Designing a Nanobody Against the Toxin HigB: A Worked Example

The target was a HigB-family toxin from Bradyrhizobium sp., the toxin half of a type II toxin-antitoxin system; the chain used may be one domain of the protein. The binder was a nanobody, a single antibody domain that recognises its target mainly through three loops, CDR1 to CDR3.

Target sequence: MVVIGTDIVERFFAERAGHRGIDAARAQYRAWLAIAEASEWRTPQDVKRSHPKASILKGGRVVFNIKANDYRLIALVQYRDGVLMIRFFGDHDDYDKVDAETV

Starting binder sequence: EVQLVESGGGLVQPGGSLRLSCAASGRTDSIDFMGWFRQAPGQEREFVALIYLSSGSTDYSDSAKGRFTISRDNAKNTVYLQMNSLKPEDTGVYFCAAFVDDEYNTLYWGQGTQVTVSS

A model of the two together, with the target as the first chain:
Amino acid sequence: MVVIGTDIVERFFAERAGHRGIDAARAQYRAWLAIAEASEWRTPQDVKRSHPKASILKGGRVVFNIKANDYRLIALVQYRDGVLMIRFFGDHDDYDKVDAETV
Amino acid sequence: EVQLVESGGGLVQPGGSLRLSCAASGRTDSIDFMGWFRQAPGQEREFVALIYLSSGSTDYSDSAKGRFTISRDNAKNTVYLQMNSLKPEDTGVYFCAAFVDDEYNTLYWGQGTQVTVSS
């Protein structure tokens, strides 16, 4: 997949530099990114095969868990063009404040 | 529908500069972001830069940071990519893209403009 919108995630980590567990969370995000960039997801089922705990939503959105259940990454997946657009990254409390189907 | 027309590609020496332009027409009021992707022969299309049209916020690939600048002219529905310090690795076809965040989540592509960095 061609992944765009990574600056959203990098800003999240930069704002929290030195906080407990942030380096580990960034490492887990980087592992997720490497898998996404190496993958050719053509359908939501391909995403579920790769990430069984991912939630498939309406509007082409997918919710990934990063560092177990600590963080949510919401992506808009354009399967036709093989483009994955990161729309949101945050903790559980941040996630509860957004509409995951429209962000 | 959105139509995209790129211009400004060409042949340039290493260390040179080019400015790419992309003019959008059609339903331009619905565009969430515009940006640039590139593709070298035998490689997959890669992200270069984008700009969100409402906020003016930008995002760059690691290879573009510090050398390329994306900008906009919303009055003309045009985005620009200023490419400085060009390298042979920057050679490829540069595609303008526009994303419409609606029920269909359509990503529109231009025809591409060739950039060749060679001595």
């Amino acid at each position: 997949m061609v992944v765009i919108g990574t600056d959203i995630v990098e800003r999240f980590f930069a704002e929290r530099a030195g906080h407990r567990g942030i380096d580990a969370a960034r490492a887990q995000y980087r592992a997720w990114l490497a898998i996404a960039e190496a993958s050719e997801w053509r359908t939501p089922q391909d995403v579920k095969r790769s990430h069984p705990k991912a939630s498939i939503l309406k509007g082409g959105r997918v919710v990934f868990n990063i560092k177990a259940n600590d963080y949510r990454l919401i992506a808009l997946v354009q399967y036709r063009d093989g483009v994955l657009m990161i729309r949101f990254f945050g903790d559980h409390d941040d996630y509860d404040k957004v509409d995951a189907e429209t962000v | 529908e959105v139509q995209l027309v790129e211009s400004g590609g060409g042949l340039v020496q290493p260390g040179g500069s080019l400015r790419l332009s992309c003019a959008a027409s059609g339903r331009t009021d619905s565009i969430d972001f515009m940006g640039w992707f590139r593709q070298a022969p035998g490689q997959e299309r890669e992200f270069v830069a984008l700009i969100y049209l409402s906020s003016g916020s930008t995002d760059y690939s690691d290879s573009a940071k510090g050398r390329f600048t994306i900008s906009r002219d919303n009055a003309k529905n045009t985005v620009y990519l200023q490419m400085n310090s060009l390298k042979p690795e920057d050679t490829g076809v540069y595609f303008c893209a526009a994303f419409v965040d609606d029920e269909y989540n359509t990503l529109y592509w231009g025809q591409g403009t060739q950039v060749t960095v060679s001595s």

These structures and binding effects were all calculated; no experiment measured them. Both chains are numbered sequentially from their first residue, so the binder's numbers do not follow an antibody scheme.

The site on the target combined a greasy strand surface (V2, I4, L76, V83, M85) with charged residues around it: the arginines R11, R61 and R87, and the acids D7, E40 and D81. In the starting model, binder F33 and F99 packed against M85, with F33 also covering I4 and F99 covering L76. Binder F37, F47 and L50 lay against I4 as well. Binder D32 paired with R87, D101 with both R61 and R87, and K65 with D7. Binder L107 packed on Q78, D81 and V83, while W109 hydrogen-bonded to D81. Each step below was made on the best design so far, called the template.

Step 1. One replacement was made in CDR3, D101->Y. With it, predicted binding came out weaker than for the template. Binder D101 had formed salt bridges with target R61 and R87. Y101 kept a hydrogen bond to R61 and packed on R61 and L76, but it carried no negative charge. Losing the charge pairing with two arginines probably outweighed the added ring contact. The template stayed as it was.

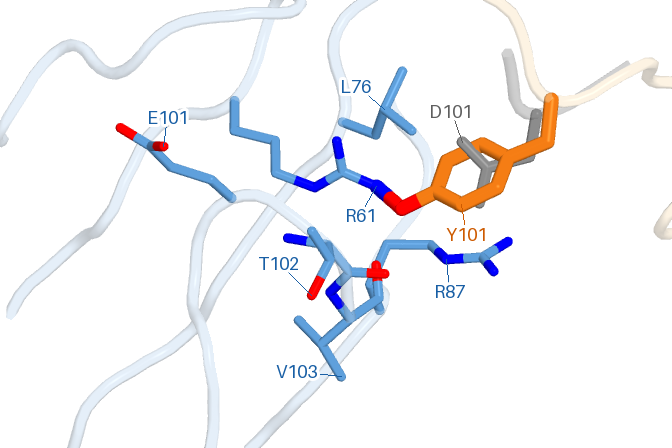
Binder D101->Y, with the old side chain in gray, the new one in orange and target residues R61, L76, R87, E101, T102 and V103 in blue. Dashes in these pictures mark polar contacts in a single prediction; the discussion ignores those that don't recur across predictions.

Step 2. The replacement was F99->V, also in CDR3. When it was made, the binder was predicted to bind the target much worse. F99 had packed its ring on target L76 and M85. With V99 the model no longer gave a trustworthy arrangement of the two chains, so no new contacts can be read from it. Valine is smaller and branches right beside the backbone, and it probably filled this greasy patch poorly. The template was kept.

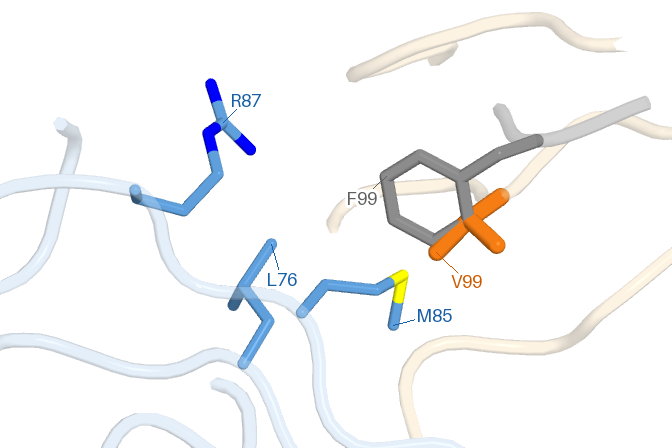
Binder F99->V beside target residues L76, M85 and R87.

Step 3. The replacement was S57->R, in CDR2. The thing to know about it is that it was predicted to strengthen the interaction with the target. S57 had made no lasting contact. R57 came close to target R11, which has the same charge, and the salt bridge between binder K65 and target D7 disappeared. Neither change would be expected to help, so the listed contacts do not explain the gain. The design with R57 became the new template.

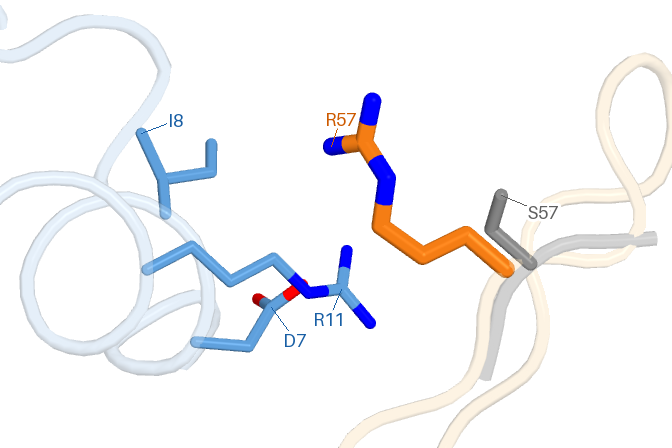
Binder S57->R near target residues D7, I8 and R11.

Step 4. The replacement was F99->I, in CDR3. The reading here is probably a loss in affinity, and a large one. F99 still packed on target L76 and M85 in the template, whereas the model with I99 was too uncertain to assign contacts. Isoleucine is greasy, but like valine it branches next to the backbone, and that shape may have suited the patch badly. The template, with F99 and R57, was retained.

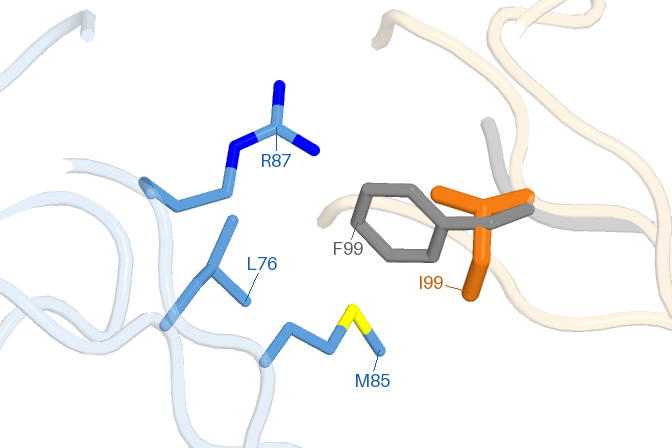
Binder F99->I, laid onto the earlier design's pose, with target residues L76, M85 and R87.

Step 5. Three replacements were made together: D32->E and F33->E in CDR1, and F99->L in CDR3. With them, predicted binding came out far weaker than for the template. E32 kept the salt bridge to target R87, and L99 still packed on L76 and M85. E33 gained a salt bridge to R87 but gave up the packing of F33 on I4 and M85. Binder D101 lost its bridges to R61 and R87, and D59 its hydrogen bond to the backbone of G5. Swapping a greasy ring for a charge over I4 and M85 may have been costly, though the trio cannot be separated. None of the three was carried forward.

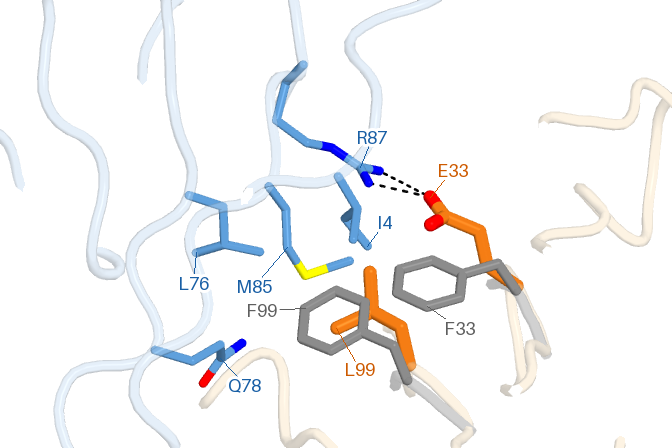
Binder F99->L and F33->E around target residues I4, L76, Q78, M85 and R87.

Step 6. The replacement was R57->P, in CDR2. When it was made, the binder was predicted to bind the target worse. R57 had sat near the like-charged R11 of the target; P57 touched nothing steadily, and the salt bridge between binder K65 and target D7 returned. On charge alone this should have helped, so the contacts do not account for the loss. R57 stayed in the template.

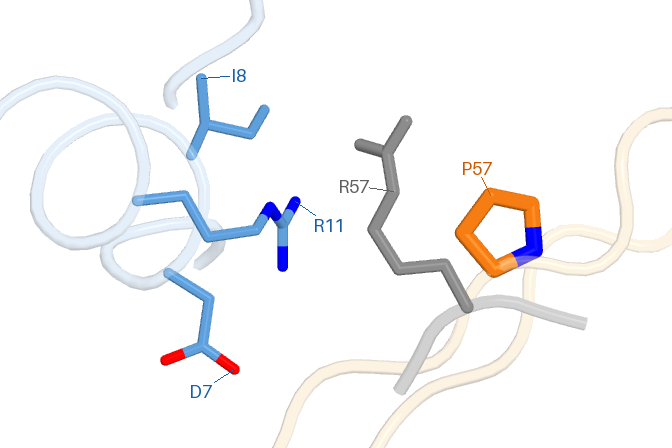
Binder R57->P near target residues D7, I8 and R11.

Step 7. Two CDR2 replacements were combined, L50->I and D59->R. The thing to know about the pair is that it was predicted to weaken the interaction with the target severely. L50 had packed on target I4. D59 had hydrogen-bonded to the backbone of G5 and T6 while lying against D7, an acid like itself. R59 might have been expected to attract D7, yet no dependable complex was modelled. The pair does not show which replacement did the harm. The template was unchanged.

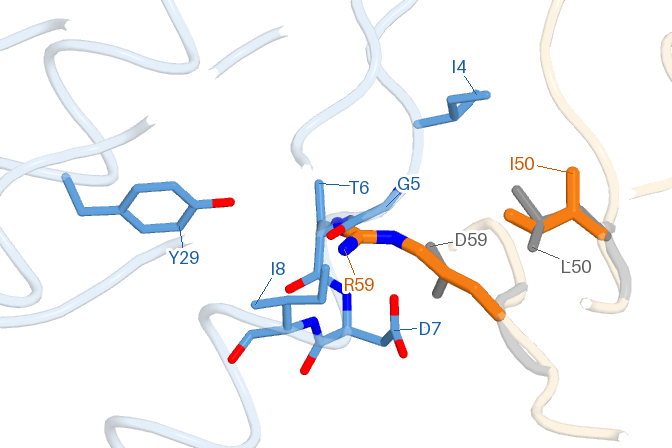
Binder D59->R and L50->I, laid onto the earlier design's pose, with target residues I4, G5, T6, D7, I8 and Y29.

Step 8. Three CDR3 replacements were made together: F99->L, Y104->D and N105->D. The reading here is probably a gain in affinity. L99 kept the packing on target L76 and M85. D104 only grazed Q78. N105 had hydrogen-bonded to the backbone of G59; D105 instead formed a salt bridge with R61, keeping its packing on L76 and its own backbone's hydrogen bond to Q78. Binder D101 lost its bridges to R61 and R87, and D59 its bond to G5. The new charge pairing at 105 may have helped, but the three were not tested apart. All three entered the template.

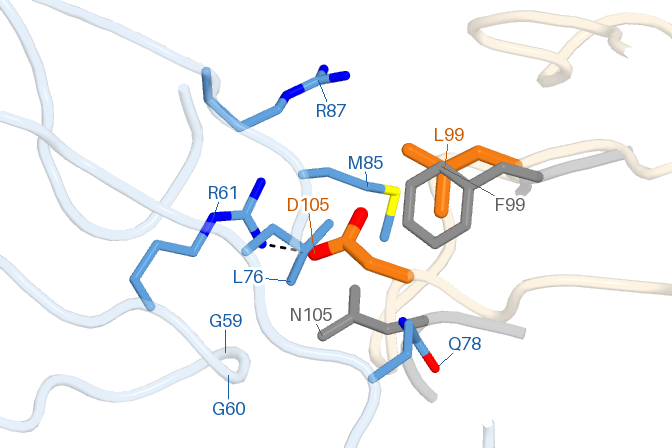
Binder N105->D and F99->L around target residues G59, G60, R61, L76, Q78, M85 and R87.

Step 9. Three CDR2 replacements were combined: L50->A, Y52->T and R57->Y. With them, predicted binding came out far weaker than for the template. L50 had packed on target I4, Y52 had lightly touched G5, D7, I8 and R87, and R57 had lain against R11. No reliable placement of the binder remained. Alanine and threonine are smaller than the residues they replaced, so lost coverage is a plausible cause, but the shares are unknown. The template stood.

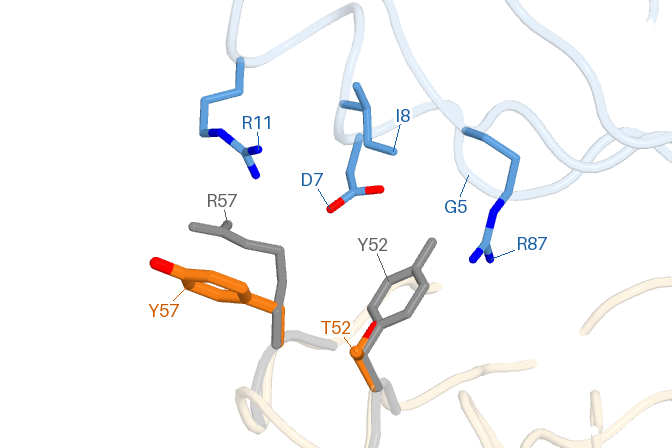
Binder R57->Y and Y52->T, laid onto the earlier design's pose, with target residues G5, D7, I8, R11 and R87.

Step 10. The replacements were F33->Y in CDR1, R57->H in CDR2 and L107->Y in CDR3. When they were made together, the binder was predicted to bind the target much worse. F33 had covered target I4 and M85, R57 had packed on R11, and L107 had packed on Q78 and V83. The new model was too unsure to show what replaced these contacts. Tyrosine brings a polar hydroxyl to two greasy positions, which may have contributed. The template was not altered.

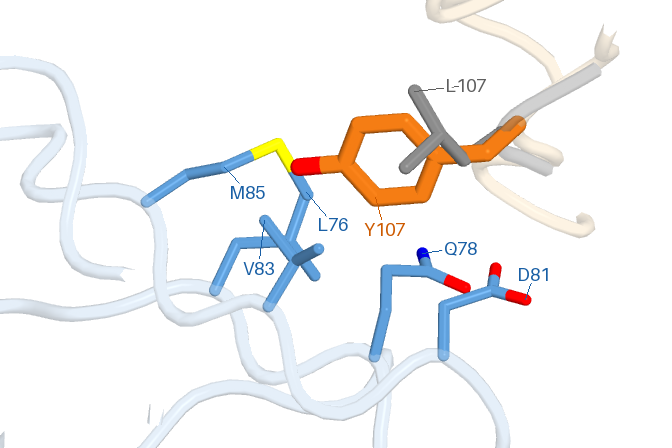
Binder L107->Y, laid onto the earlier design's pose, with target residues L76, Q78, D81, V83 and M85.

Step 11. Two CDR2 replacements were paired, L50->E and Y52->H. The thing to know about them is that together they were predicted to weaken the interaction with the target greatly. L50 had packed on target I4, and Y52 had made light contact with G5, D7, I8 and R87. Neither new residue could be placed with confidence. A charged glutamate is a poor partner for greasy I4, a likely though unisolated cause. L50 and Y52 remained in the template.

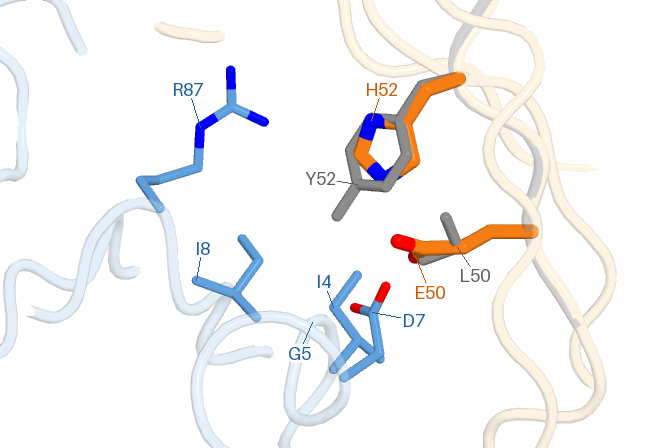
Binder L50->E and Y52->H, laid onto the earlier design's pose, with target residues I4, G5, D7, I8 and R87.

Step 12. Three replacements were combined: F33->W in CDR1, D59->W in CDR2 and D105->K in CDR3. The reading here is probably a loss in affinity, again a large one. F33 had packed on target I4 and M85, D59 on D7, and D105 had bridged to R61. The modelled complex became unreliable. K105 would place a positive charge where an acid had met an arginine, a plausible source of trouble, but the two tryptophans changed as well. The template was kept.

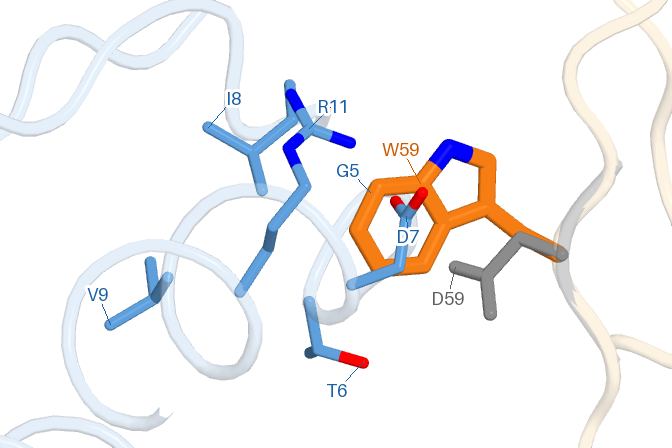
Binder D59->W, laid onto the earlier design's pose, with target residues G5, T6, D7, I8, V9 and R11.

Step 13. The replacements were D32->E in CDR1, with L50->W and D59->Y in CDR2. With all three, predicted binding came out far weaker than for the template. D32 had bridged to target R87, L50 had packed on I4, and D59 had lain against D7. No firm contacts could be assigned afterwards. Tryptophan is much larger than leucine and may not have fitted beside I4, though the trio leaves this open. The template was unchanged.

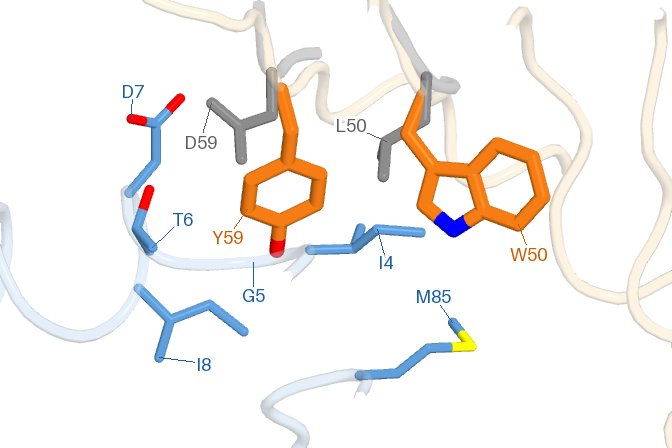
Binder D59->Y and L50->W near target residues I4, G5, T6, D7, I8 and M85.

Step 14. Two replacements were made, L53->W in CDR2 and D101->L in CDR3. When they were made, the binder was predicted to bind the target better. W53, like L53, made no steady contact. D101 had already lost its salt bridges in this template, and L101 lightly touched target R61 and R87. The backbone of binder L107 gained a hydrogen bond to Q78, while D105 lost its packing on L76. Removing an acid that was no longer paired probably cost little, but the pair does not show where the gain arose. Both entered the template.

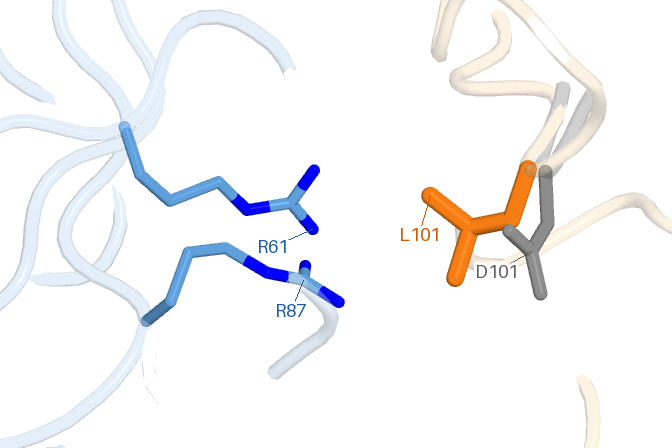
Binder D101->L near target residues R61 and R87.

Step 15. The replacements were T58->L in CDR2, with L99->I and T106->I in CDR3. The thing to know about the trio is that it was predicted to weaken the interaction with the target severely. L99 had packed on target L76 and M85; T58 had brushed D7 and R11, and T106 had brushed Q78. The new model could not be trusted for contacts. Isoleucine's branching beside the backbone may again have suited position 99 badly, but the other two changes share the doubt. The template was retained.

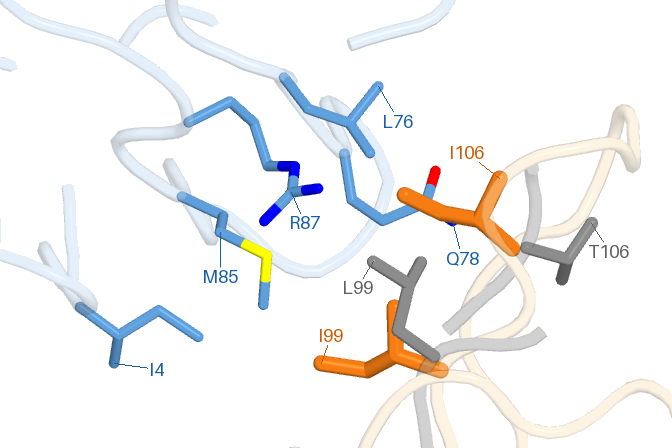
Binder L99->I and T106->I around target residues I4, L76, Q78, M85 and R87.

Step 16. The replacement was L99->D, in CDR3. The reading here is probably a loss in affinity, and a large one. L99 had packed on target L76 and M85, and with D99 no convincing complex was modelled. A small charged side chain has little to offer two greasy residues, which probably explains the result. L99 was kept.

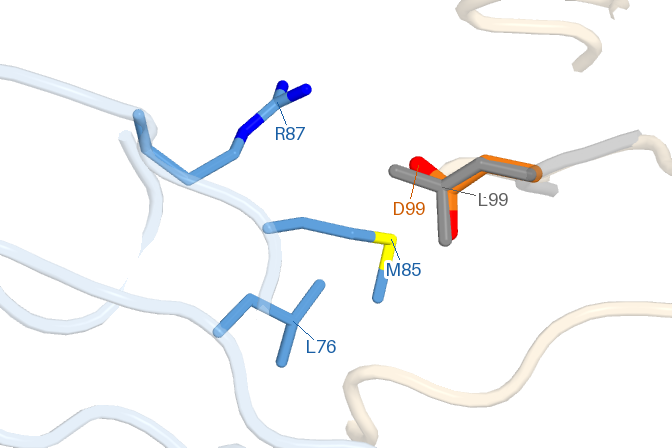
Binder L99->D, laid onto the earlier design's pose, with target residues L76, M85 and R87.

The best design overall was therefore the template from step 14, carrying S57->R, F99->L, Y104->D, N105->D, L53->W and D101->L. It was predicted to bind far better than the starting binder.

Final binder sequence: EVQLVESGGGLVQPGGSLRLSCAASGRTDSIDFMGWFRQAPGQEREFVALIYWSSGRTDYSDSAKGRFTISRDNAKNTVYLQMNSLKPEDTGVYFCAALVLDEDDTLYWGQGTQVTVSS

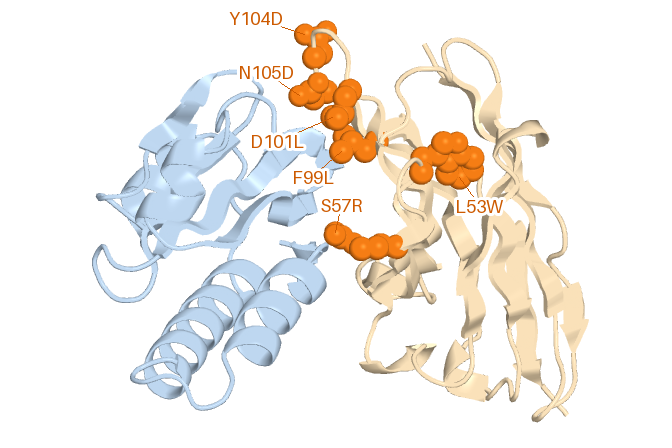
The whole final complex, with the target in pale blue, the binder in pale orange and the side chains that differ from the start as orange spheres.

What this target wants from a binder, as far as the predictions go, is a greasy centre with charges matched around it. Position 99 is the clearest case: it must cover target L76 and M85, and the predictions favor leucine, or the original phenylalanine, over valine, isoleucine or aspartate. Leucine itself was only ever introduced alongside other changes. Binder F33, over I4 and M85, and L50, over I4, are best left alone; every design that altered them fared far worse, though always in combination.

Around that centre, an acid at 32 suits target R87, and an acid at 105 suits R61, while lysine at 105 appeared only in a failed trio. An acid at 101 was better than tyrosine while it held both arginines, but leucine was acceptable, together with W53, once those bridges had gone. Arginine at 57 was favored over serine and proline for reasons the contacts do not reveal. D59 is worth keeping despite its closeness to D7, since arginine, tryptophan and tyrosine there all came in failing groups. L107, against Q78 and V83, also seems best kept, with the same caution. Binder F37, F47 and W109 contact the target in the final model but were never varied, so their importance remains untested. The main things to avoid are charge over the greasy strands, branching beside the backbone at 99, and several simultaneous changes to residues that already hold the interface.